Q: The target is the GyrI-like small molecule binding domain protein from Pseudomonadota. All structures and binding effects discussed here are presumably reasonable guesses from a prediction model, not measured results.
Target sequence: MELHTTAPVTVLRRSHRLSLDAVGTQAAQAYADLHAEAQARGLTVNGPPIFATRGLPQEAHTPFDLDFCLPVSGTDLSMLPALRCARRVYEGPLCDLFRHGYQPLLHAMAEAGLRASGDSREVYHVWHGPDAPNNRIEIQIGIVE
Starting antibody Fv, each chain numbered sequentially: VH: QVQLQESGAEVMKPGASVKISCKATGYTLKDYKLEWMKQRPGGGLEYIGEIKPKDGTTYYNEKFKGKATFTADTSSNTAYMQLSSLTSEDSAVYYCARESDSGYYWGQGTTLTVSS VL: DIELTQSPATLSVTPGDSVSLSCRASQSVLYYLHWYQQKSHEPPRLLIKYASTLQSGIPSRFSGSGSGTDFTLSINSVETEDFGMYFCGQTGFLPITFGGGTKLEIK

Structure prediction before any mutation:
Amino acid sequence: MELHTTAPVTVLRRSHRLSLDAVGTQAAQAYADLHAEAQARGLTVNGPPIFATRGLPQEAHTPFDLDFCLPVSGTDLSMLPALRCARRVYEGPLCDLFRHGYQPLLHAMAEAGLRASGDSREVYHVWHGPDAPNNRIEIQIGIVE
Amino acid sequence: QVQLQESGAEVMKPGASVKISCKATGYTLKDYKLEWMKQRPGGGLEYIGEIKPKDGTTYYNEKFKGKATFTADTSSNTAYMQLSSLTSEDSAVYYCARESDSGYYWGQGTTLTVSS
Amino acid sequence: DIELTQSPATLSVTPGDSVSLSCRASQSVLYYLHWYQQKSHEPPRLLIKYASTLQSGIPSRFSGSGSGTDFTLSINSVETEDFGMYFCGQTGFLPITFGGGTKLEIK
């Protein structure tokens, strides 16, 4: 676990209210659209995909708000604000993300007496598909200090 | 085609140790965690723990700490579980397994019989 | 540890019957609940992953539903090859845990 404050990031975004089981399909469509928009507007992509959410879902069918964000250079665009967070980098296939990414991070937060703020992000530094062994996903759980 | 092939059945005396192997074919063992399970006759499945072969990181279910030890030989694409200080409670079928997002791959099982 | 309670322990049916098997978790496992079939002297066979996702090669008469703490495996029109043991298992929280199983047997 590492405590960190993220820099604000200029992004293109697609906002959805969806359930966990729809995330993969909707992400693929959203990032195809985001990359096409960046190209059409002459914007330079300058960072990895970021999933931003308020409120972690408690159930697989419970809808939650999720923004698919693409960092770009430019002005007068949407902004992901700074986030004070506890973070952990997870490497591996998607099936282990919760068990070996989120669970250790949440446990370390509890041991340190940290409370979640409700904001969280996933930064997809490396992505080669859900079964790929070399995905690298940074989990950021916002904290209340 | 992902396959996990375990070593053959073992008959052991109480107090001995045994080492069960799990050879992976169709994928690179180093790239994925490998899990170990126990199933006694007529019983349900128990999770023993797992190993991350890339760096040797292990997790052991508290029930099996001190009983089971995991290792991996990435050059031979083979994982191992050693069970120590055997008792009749260790008589079971042992599985290695690998989870993926779209599936779950199990070895054929290794039957261990501990008898006096 | 998260306890998974399966019910009933034994289910006696005639081929052609439709059945439902229950798995209840002691706390939410989100959708990280899976269903397995096990025949005598064989390893478990994954039927349903992530509560409701039917695995490749599994007949469409199998379906899964539920989330959180209450999960159901349904078999529409049981066939003779369906008799055996059925387990649920959760992979959301360490340690991984399994239910005690439901035996599906011929009446």
The first round makes three VH mutations to this working design: K33L and E35Q in CDR-H1, and S102R in CDR-H3. What do the old residues do, and what follows?

A: VH Lys33 forms a salt bridge with the target's Asp96 and also contacts His100, but its positive charge lies close to the target's Arg99. VH Glu35 pairs with Arg99, and VH Ser102 hydrogen-bonds to Asp131. The triple mutant outperforms the starting design in silico, so it becomes the working design. Leu33 now rests against Asp96 and His100, while Gln35 and Arg102 make only slight contact with Arg99 and Asp131. Relief of the Lys33–Arg99 repulsion may contribute, though the three mutations can't be separated.

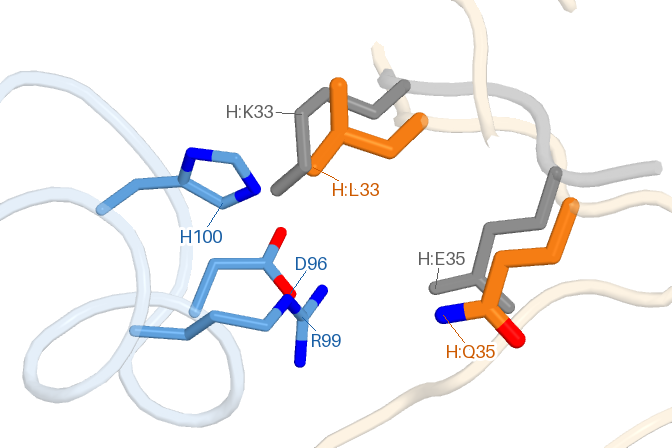
VH K33L and E35Q beside the target's Asp96, Arg99 and His100, with old side chains gray, new ones orange and target residues blue. Throughout, dashed lines are the polar contacts of just the one model drawn; the description keeps to bonds found in a majority of the models.

Q: Next come VH S100L in CDR-H3, with VL S28A and Y31L in CDR-L1. What is at stake?

A: VH Ser100 lightly touches the target's Cys95 and Asp131, and VL Ser28 grazes Gln58. VL Tyr31 does more, lying against Leu20 and Ala60. With all three changed, the design is a far poorer predicted binder, and the working design stands. The model finds no trustworthy placement for the variant, so there are no new contacts to read. One plausible factor is that leucine lacks tyrosine's aromatic ring and hydroxyl, but the other two mutations could matter as well.

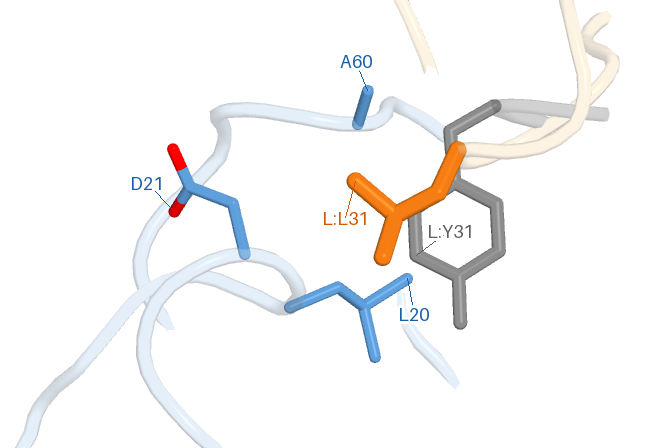
VL Y31L, shown with the target's Leu20, Asp21 and Ala60.

Q: The following round tries VL Y31E in CDR-L1 together with VL L94F in CDR-L3. What happens there?

A: Tyr31 still covers the target's Leu20 and Ala60, and Leu94 sits against Arg99. The modelled interface deteriorates sharply with the pair in place, and neither mutation is kept. Again the binding pose can't be trusted, which leaves the contacts silent on the cause. A charged glutamate is likely a poor partner for nonpolar Leu20 and Ala60, but L94F may share the blame.

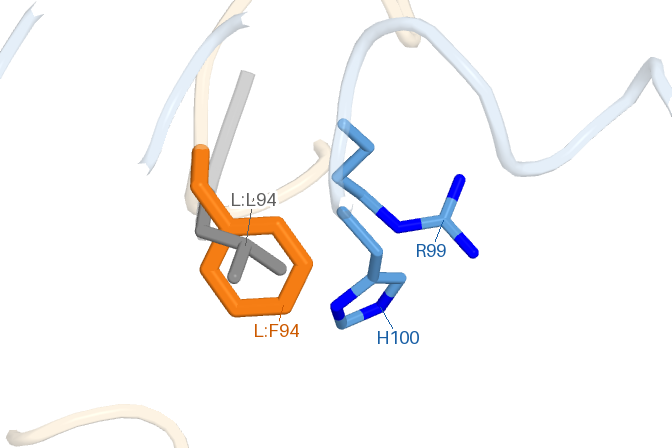
VL L94F, laid onto the earlier design's pose, with the target's Arg99 and His100.

Q: Now two VL mutations: Y50R in CDR-L2 and T91A in CDR-L3. What were those residues contributing?

A: Tyr50 makes slight contact with the target's Cys95. Thr91 hydrogen-bonds to Arg99 through its backbone, not its side chain. The double mutant is expected to bind about as well as its parent, so the working design is unchanged. Arg50 finds no lasting partner on the target, while Ala91 keeps the backbone bond. That probably explains why trimming the side chain at position 91 costs little here.

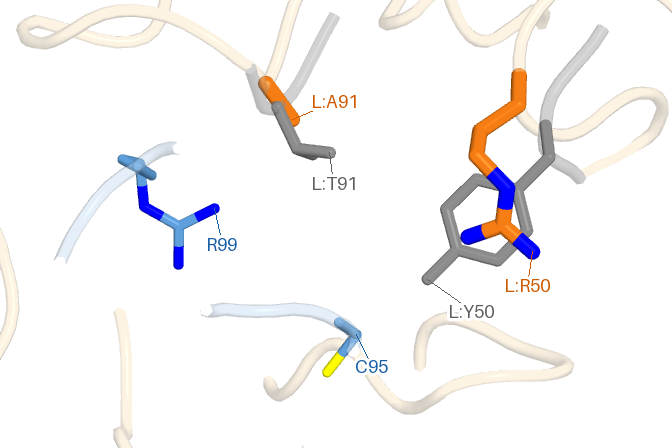
VL Y50R and T91A near the target's Cys95 and Arg99.

Q: Next, VH L33F in CDR-H1 is paired with VL L94N in CDR-L3. How do they compare with the two leucines?

A: VH Leu33 rests against the target's Asp96 and His100, and VL Leu94 against Arg99. With both replaced, the modelled interface improves, and the pair is carried forward. Phe33 now lies on His100, and Asn94 adds a hydrogen bond to Arg99 while still touching it. Elsewhere, VH Lys52 bonds to the backbone of Glu91 and VH Tyr59 reaches His100, although VH Glu99 loses its salt bridge with Arg99. An aromatic ring beside histidine and a polar group beside arginine are both sensible matches, but their shares of the gain are unknown.

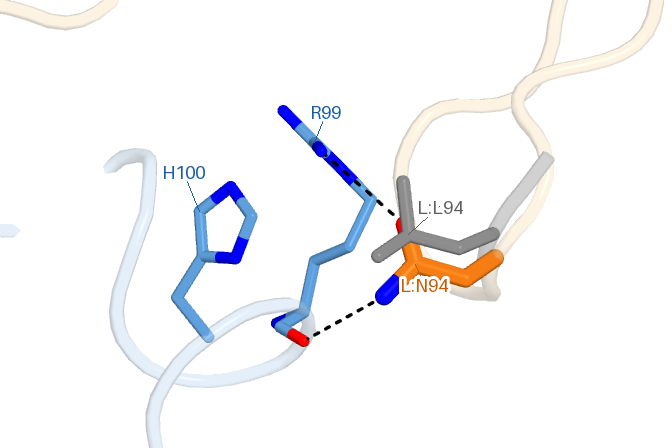
VL L94N, with the target's Arg99 and His100.

Q: Two CDR-H1 and CDR-L1 aromatics change next: VH F33Y and VL Y32F. Does moving a hydroxyl on or off matter?

A: VH Phe33 covers the target's His100, and VL Tyr32 lies against Phe98. The swap leaves predicted binding essentially level, so the working design stays put. Tyr33 adds a hydrogen bond to His100, and Phe32 keeps its place on Phe98. Against that, VH Tyr59 loses its contact with His100 and VL Ser28 its bond to the backbone of Gln58. Gains and losses may simply cancel.

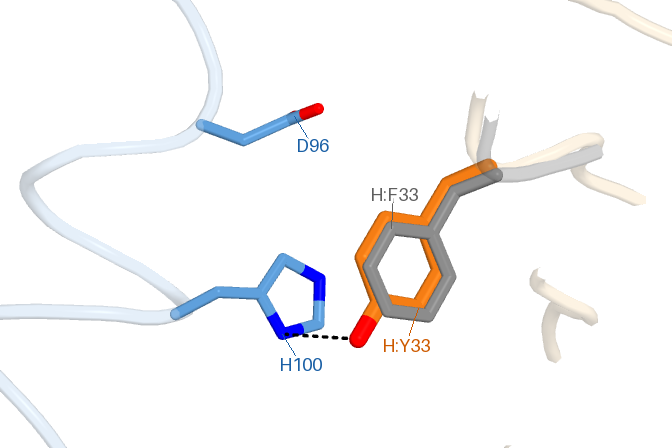
VH F33Y, with the target's Asp96 and His100.

Q: The next round combines VH Y32R in CDR-H1, VH E50L in CDR-H2 and VL G92Q in CDR-L3. What do these positions hold?

A: VH Tyr32 lies on the target's Pro93 and Pro133 and hydrogen-bonds to the backbone of Asp131. VH Glu50 forms a salt bridge with Arg99 and a hydrogen bond with His100. VL Gly92 lightly touches Phe98, Arg99 and Gln103. The triple mutant underperforms in silico by a wide margin and is dropped. No reliable pose emerges to show new contacts. Leucine can't pair with Arg99's charge, a likely but unproven part of the loss.

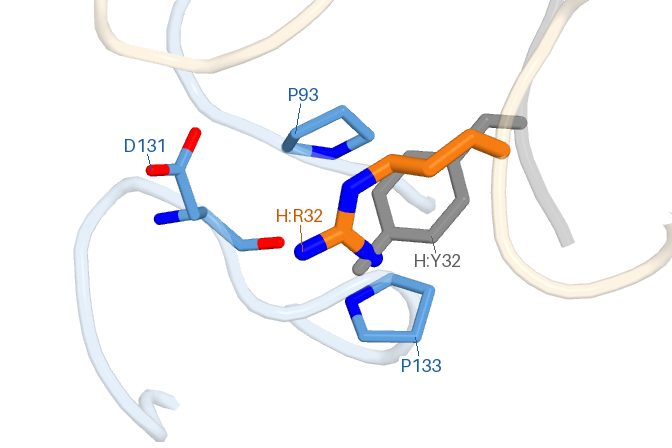
VH Y32R, laid onto the earlier design's pose, with the target's Pro93, Asp131 and Pro133.

Q: In CDR-H3, VH E99F and S100K come together. Glu99 sits near an acidic residue, so what does removing its charge do?

A: Glu99 rests on the target's Cys95 with its negative charge close to Asp96, and Ser100 grazes Cys95 and Asp131. The pair is predicted to be a weaker binder, and the working design holds. Phe99 makes no steady contact, and Lys100 makes only light ones, with Pro93, Cys95 and Asp131. VH Asp101 also loses its contacts with Pro130 and Asp131, and VH Lys52 its bond to Glu91. Any relief from removing Glu99's charge seems outweighed by these losses.

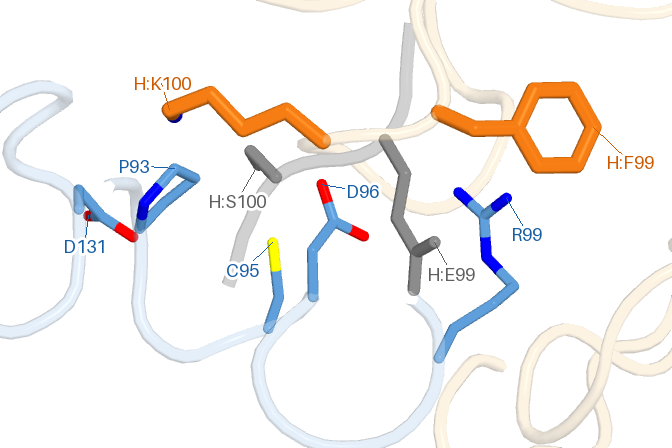
VH E99F and S100K, with the target's Pro93, Cys95, Asp96, Arg99 and Asp131.

Q: Next, VH E50T in CDR-H2 with VH D101F in CDR-H3. What do the two acids do?

A: Glu50 holds the target's Arg99 by a salt bridge and His100 by a hydrogen bond. Asp101 sits against Pro130, and its backbone bonds to Asp131. Replacing both makes a much poorer predicted binder, so neither is adopted. The variant has no dependable pose. Threonine is uncharged and can't restore the salt bridge, which may be part of the reason.

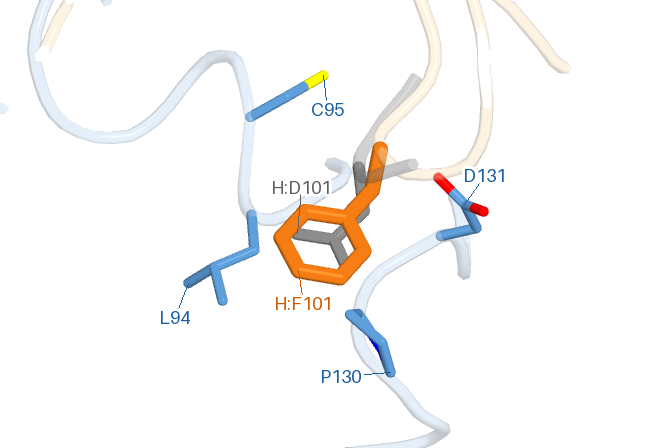
VH D101F, laid onto the earlier design's pose, with the target's Leu94, Cys95, Pro130 and Asp131.

Q: Three mutations follow: VH D31N and Y32S in CDR-H1, and VL T91Q in CDR-L3. Which contacts are exposed to change?

A: VH Asp31 touches the target's Pro133, VH Tyr32 covers Pro93 and Pro133 and bonds to the backbone of Asp131, and VL Thr91 offers its backbone bond to Arg99. The modelled interface deteriorates greatly, and the working design remains. Asn31 still meets Pro133 and Gln91 keeps the backbone bond, but Ser32 only brushes Pro93. Serine is small and has no ring to cover the prolines, so Y32S is the likeliest culprit.

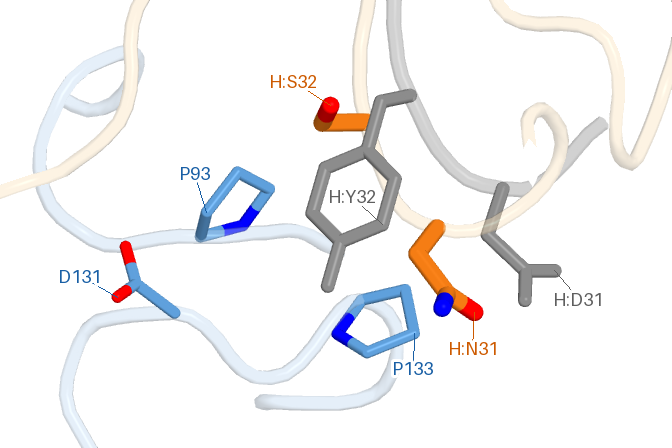
VH D31N and Y32S, with the target's Pro93, Asp131 and Pro133.

Q: Now an all-VL round: S28R in CDR-L1, with T91K and N94V in CDR-L3. What changes?

A: Ser28 bonds to the backbone of the target's Gln58, Thr91 bonds to Arg99 through its own backbone, and Asn94 both touches and hydrogen-bonds to Arg99. The trio is expected to be a far weaker binder and goes no further. Yet Arg28 gains a salt bridge with Glu59, Lys91 keeps the backbone bond, and Val94 still touches Arg99 but loses its side-chain bond there. These contacts don't account for so large a drop. Extra positive charge near Arg99 from T91K is one possible factor.

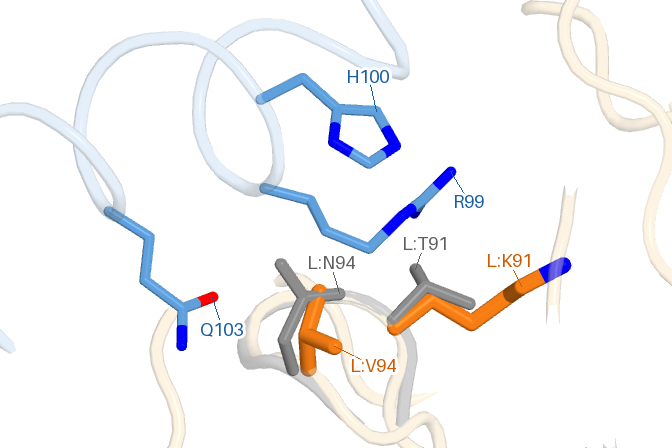
VL T91K and N94V, with the target's Arg99, His100 and Gln103.

Q: Next, VH D101S in CDR-H3 joins VL Y32F in CDR-L1 and VL F93Y in CDR-L3. How do they fare?

A: VH Asp101 touches the target's Pro130 and bonds to Asp131 through its backbone. VL Tyr32 lies on Phe98, and VL Phe93 on Phe98 and Gln103. Predicted binding is nearly unchanged, so the mutations aren't carried forward. Ser101 keeps the old contacts and adds hydrogen bonds to Asp131 and to the backbones of Cys95 and Pro130. Both VL aromatics hold their places, though VL Ser28 loses its bond to Gln58. Small, polar serine seems to suit this spot about as well as aspartate.

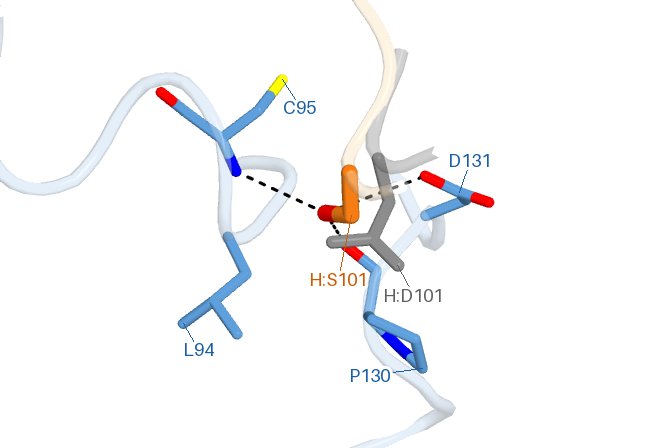
VH D101S, with the target's Leu94, Cys95, Pro130 and Asp131.

Q: Histidine is tried at two VH positions: E50H and D101H. Can it stand in for the acids?

A: In the working design, Glu50 pairs with the target's Arg99 and bonds to His100, while Asp101 meets Pro130 and Asp131. The double mutant is a far poorer predicted binder, and both acids stay. His101 retains Asp101's contacts, but His50 only rests against His100. Histidine can't supply the negative charge that Arg99 had opposite it, which points towards E50H without proving it.

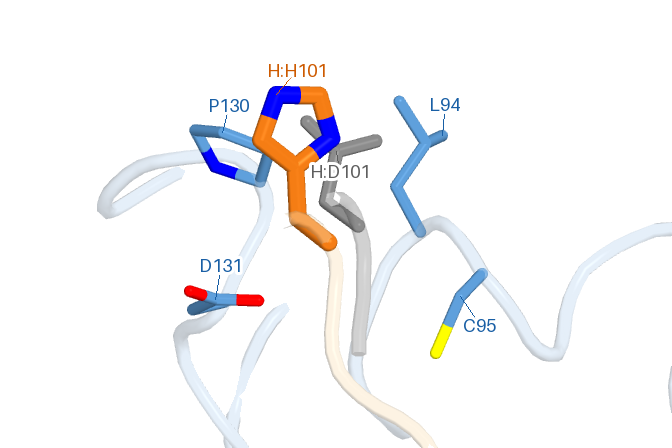
VH D101H, with the target's Leu94, Cys95, Pro130 and Asp131.

Q: Next, VH E50L returns, this time with VL G92I. What does the model show?

A: Glu50's links to the target's Arg99 and His100 are again at stake, along with Gly92's light touches on Phe98, Arg99 and Gln103. The variant underperforms heavily in silico and is set aside. The binder now docks differently: Leu50 lies against Pro133 and Asn134, and Ile92 skims Trp127, His128 and Gly129. Losing the charge pair with Arg99 may favor this shift, but G92I could also contribute.

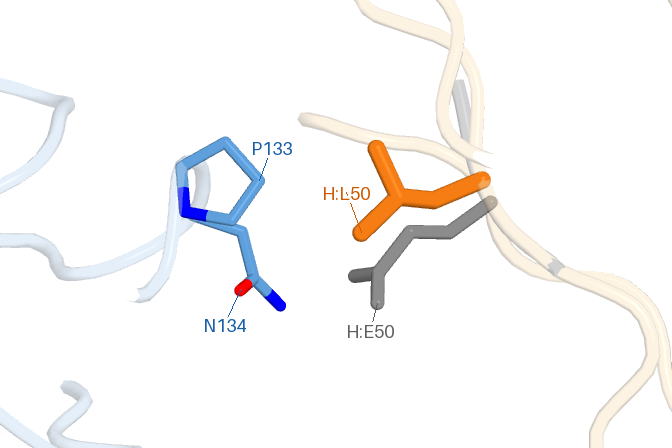
VH E50L, with the old binder laid onto the new pose and the target's Pro133 and Asn134 drawn.

Q: One more CDR-H3 pair: VH R98P and D101S. What do they alter?

A: Arg98 has no steady contact with the target, while Asp101 meets Pro130 and Asp131. Predicted binding falls steeply, so the working design survives. Pro98 touches nothing either, and Ser101 now meets only Cys95. Contacts by VH Lys52 and Glu99 disappear too. Since D101S was tolerated in other company, the stiff proline is the likelier problem.

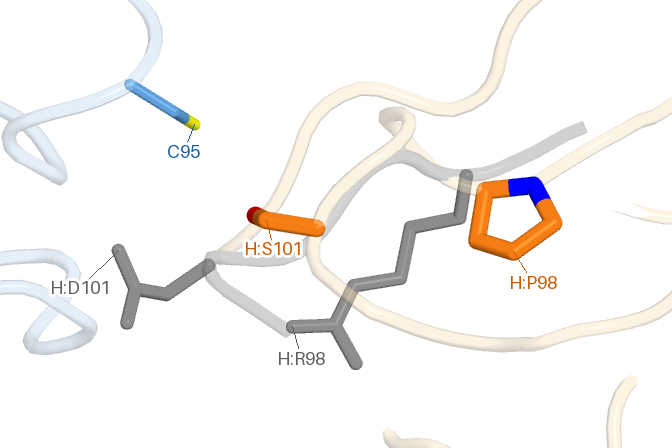
VH R98P and D101S, with the old binder laid onto the new pose and the target's Cys95 drawn.

Q: Which design stands at the end?

A: It is the one carrying VH K33F, E35Q and S102R with VL L94N. It is a far better predicted binder than the starting design, though confidence in its modelled interface is only moderate.
Final design: VH: QVQLQESGAEVMKPGASVKISCKATGYTLKDYFLQWMKQRPGGGLEYIGEIKPKDGTTYYNEKFKGKATFTADTSSNTAYMQLSSLTSEDSAVYYCARESDRGYYWGQGTTLTVSS VL: DIELTQSPATLSVTPGDSVSLSCRASQSVLYYLHWYQQKSHEPPRLLIKYASTLQSGIPSRFSGSGSGTDFTLSINSVETEDFGMYFCGQTGFNPITFGGGTKLEIK

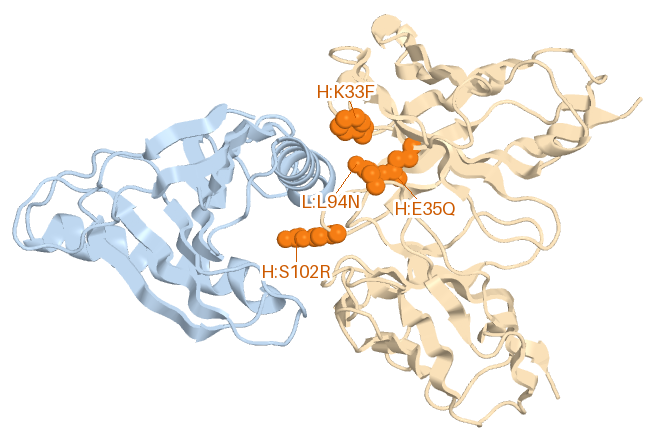
The whole final complex, with the target pale blue, the binder pale orange and the side chains that differ from the start as orange spheres.

Q: So what does this target want from a binder?

A: The predictions favor a negative charge facing the target's Arg99. VH Glu50 fills that role, and every round replacing it with leucine, threonine or histidine fares far worse, though always alongside other mutations. At VH 33, beside His100, they favor an aromatic: phenylalanine arrives with an improvement, and tyrosine looks equivalent.

VH Tyr32 is best kept against Pro93 and Pro133, since arginine and serine both appear in steep losses. VL Tyr31 likewise seems to suit Leu20 and Ala60 better than leucine or glutamate. At VL 32 and 93, near Phe98, either tyrosine or phenylalanine seems acceptable.

At VL 94, polar asparagine looks well matched to Arg99, while phenylalanine and valine appear only in failing combinations. VL 91 works through its backbone, so alanine is tolerated; glutamine and lysine remain doubtful. VH 101 accepts aspartate or serine, with phenylalanine and histidine unproven. The predictions also advise against proline at VH 98 and against the E99F and S100K pair, while leaving individual blame open.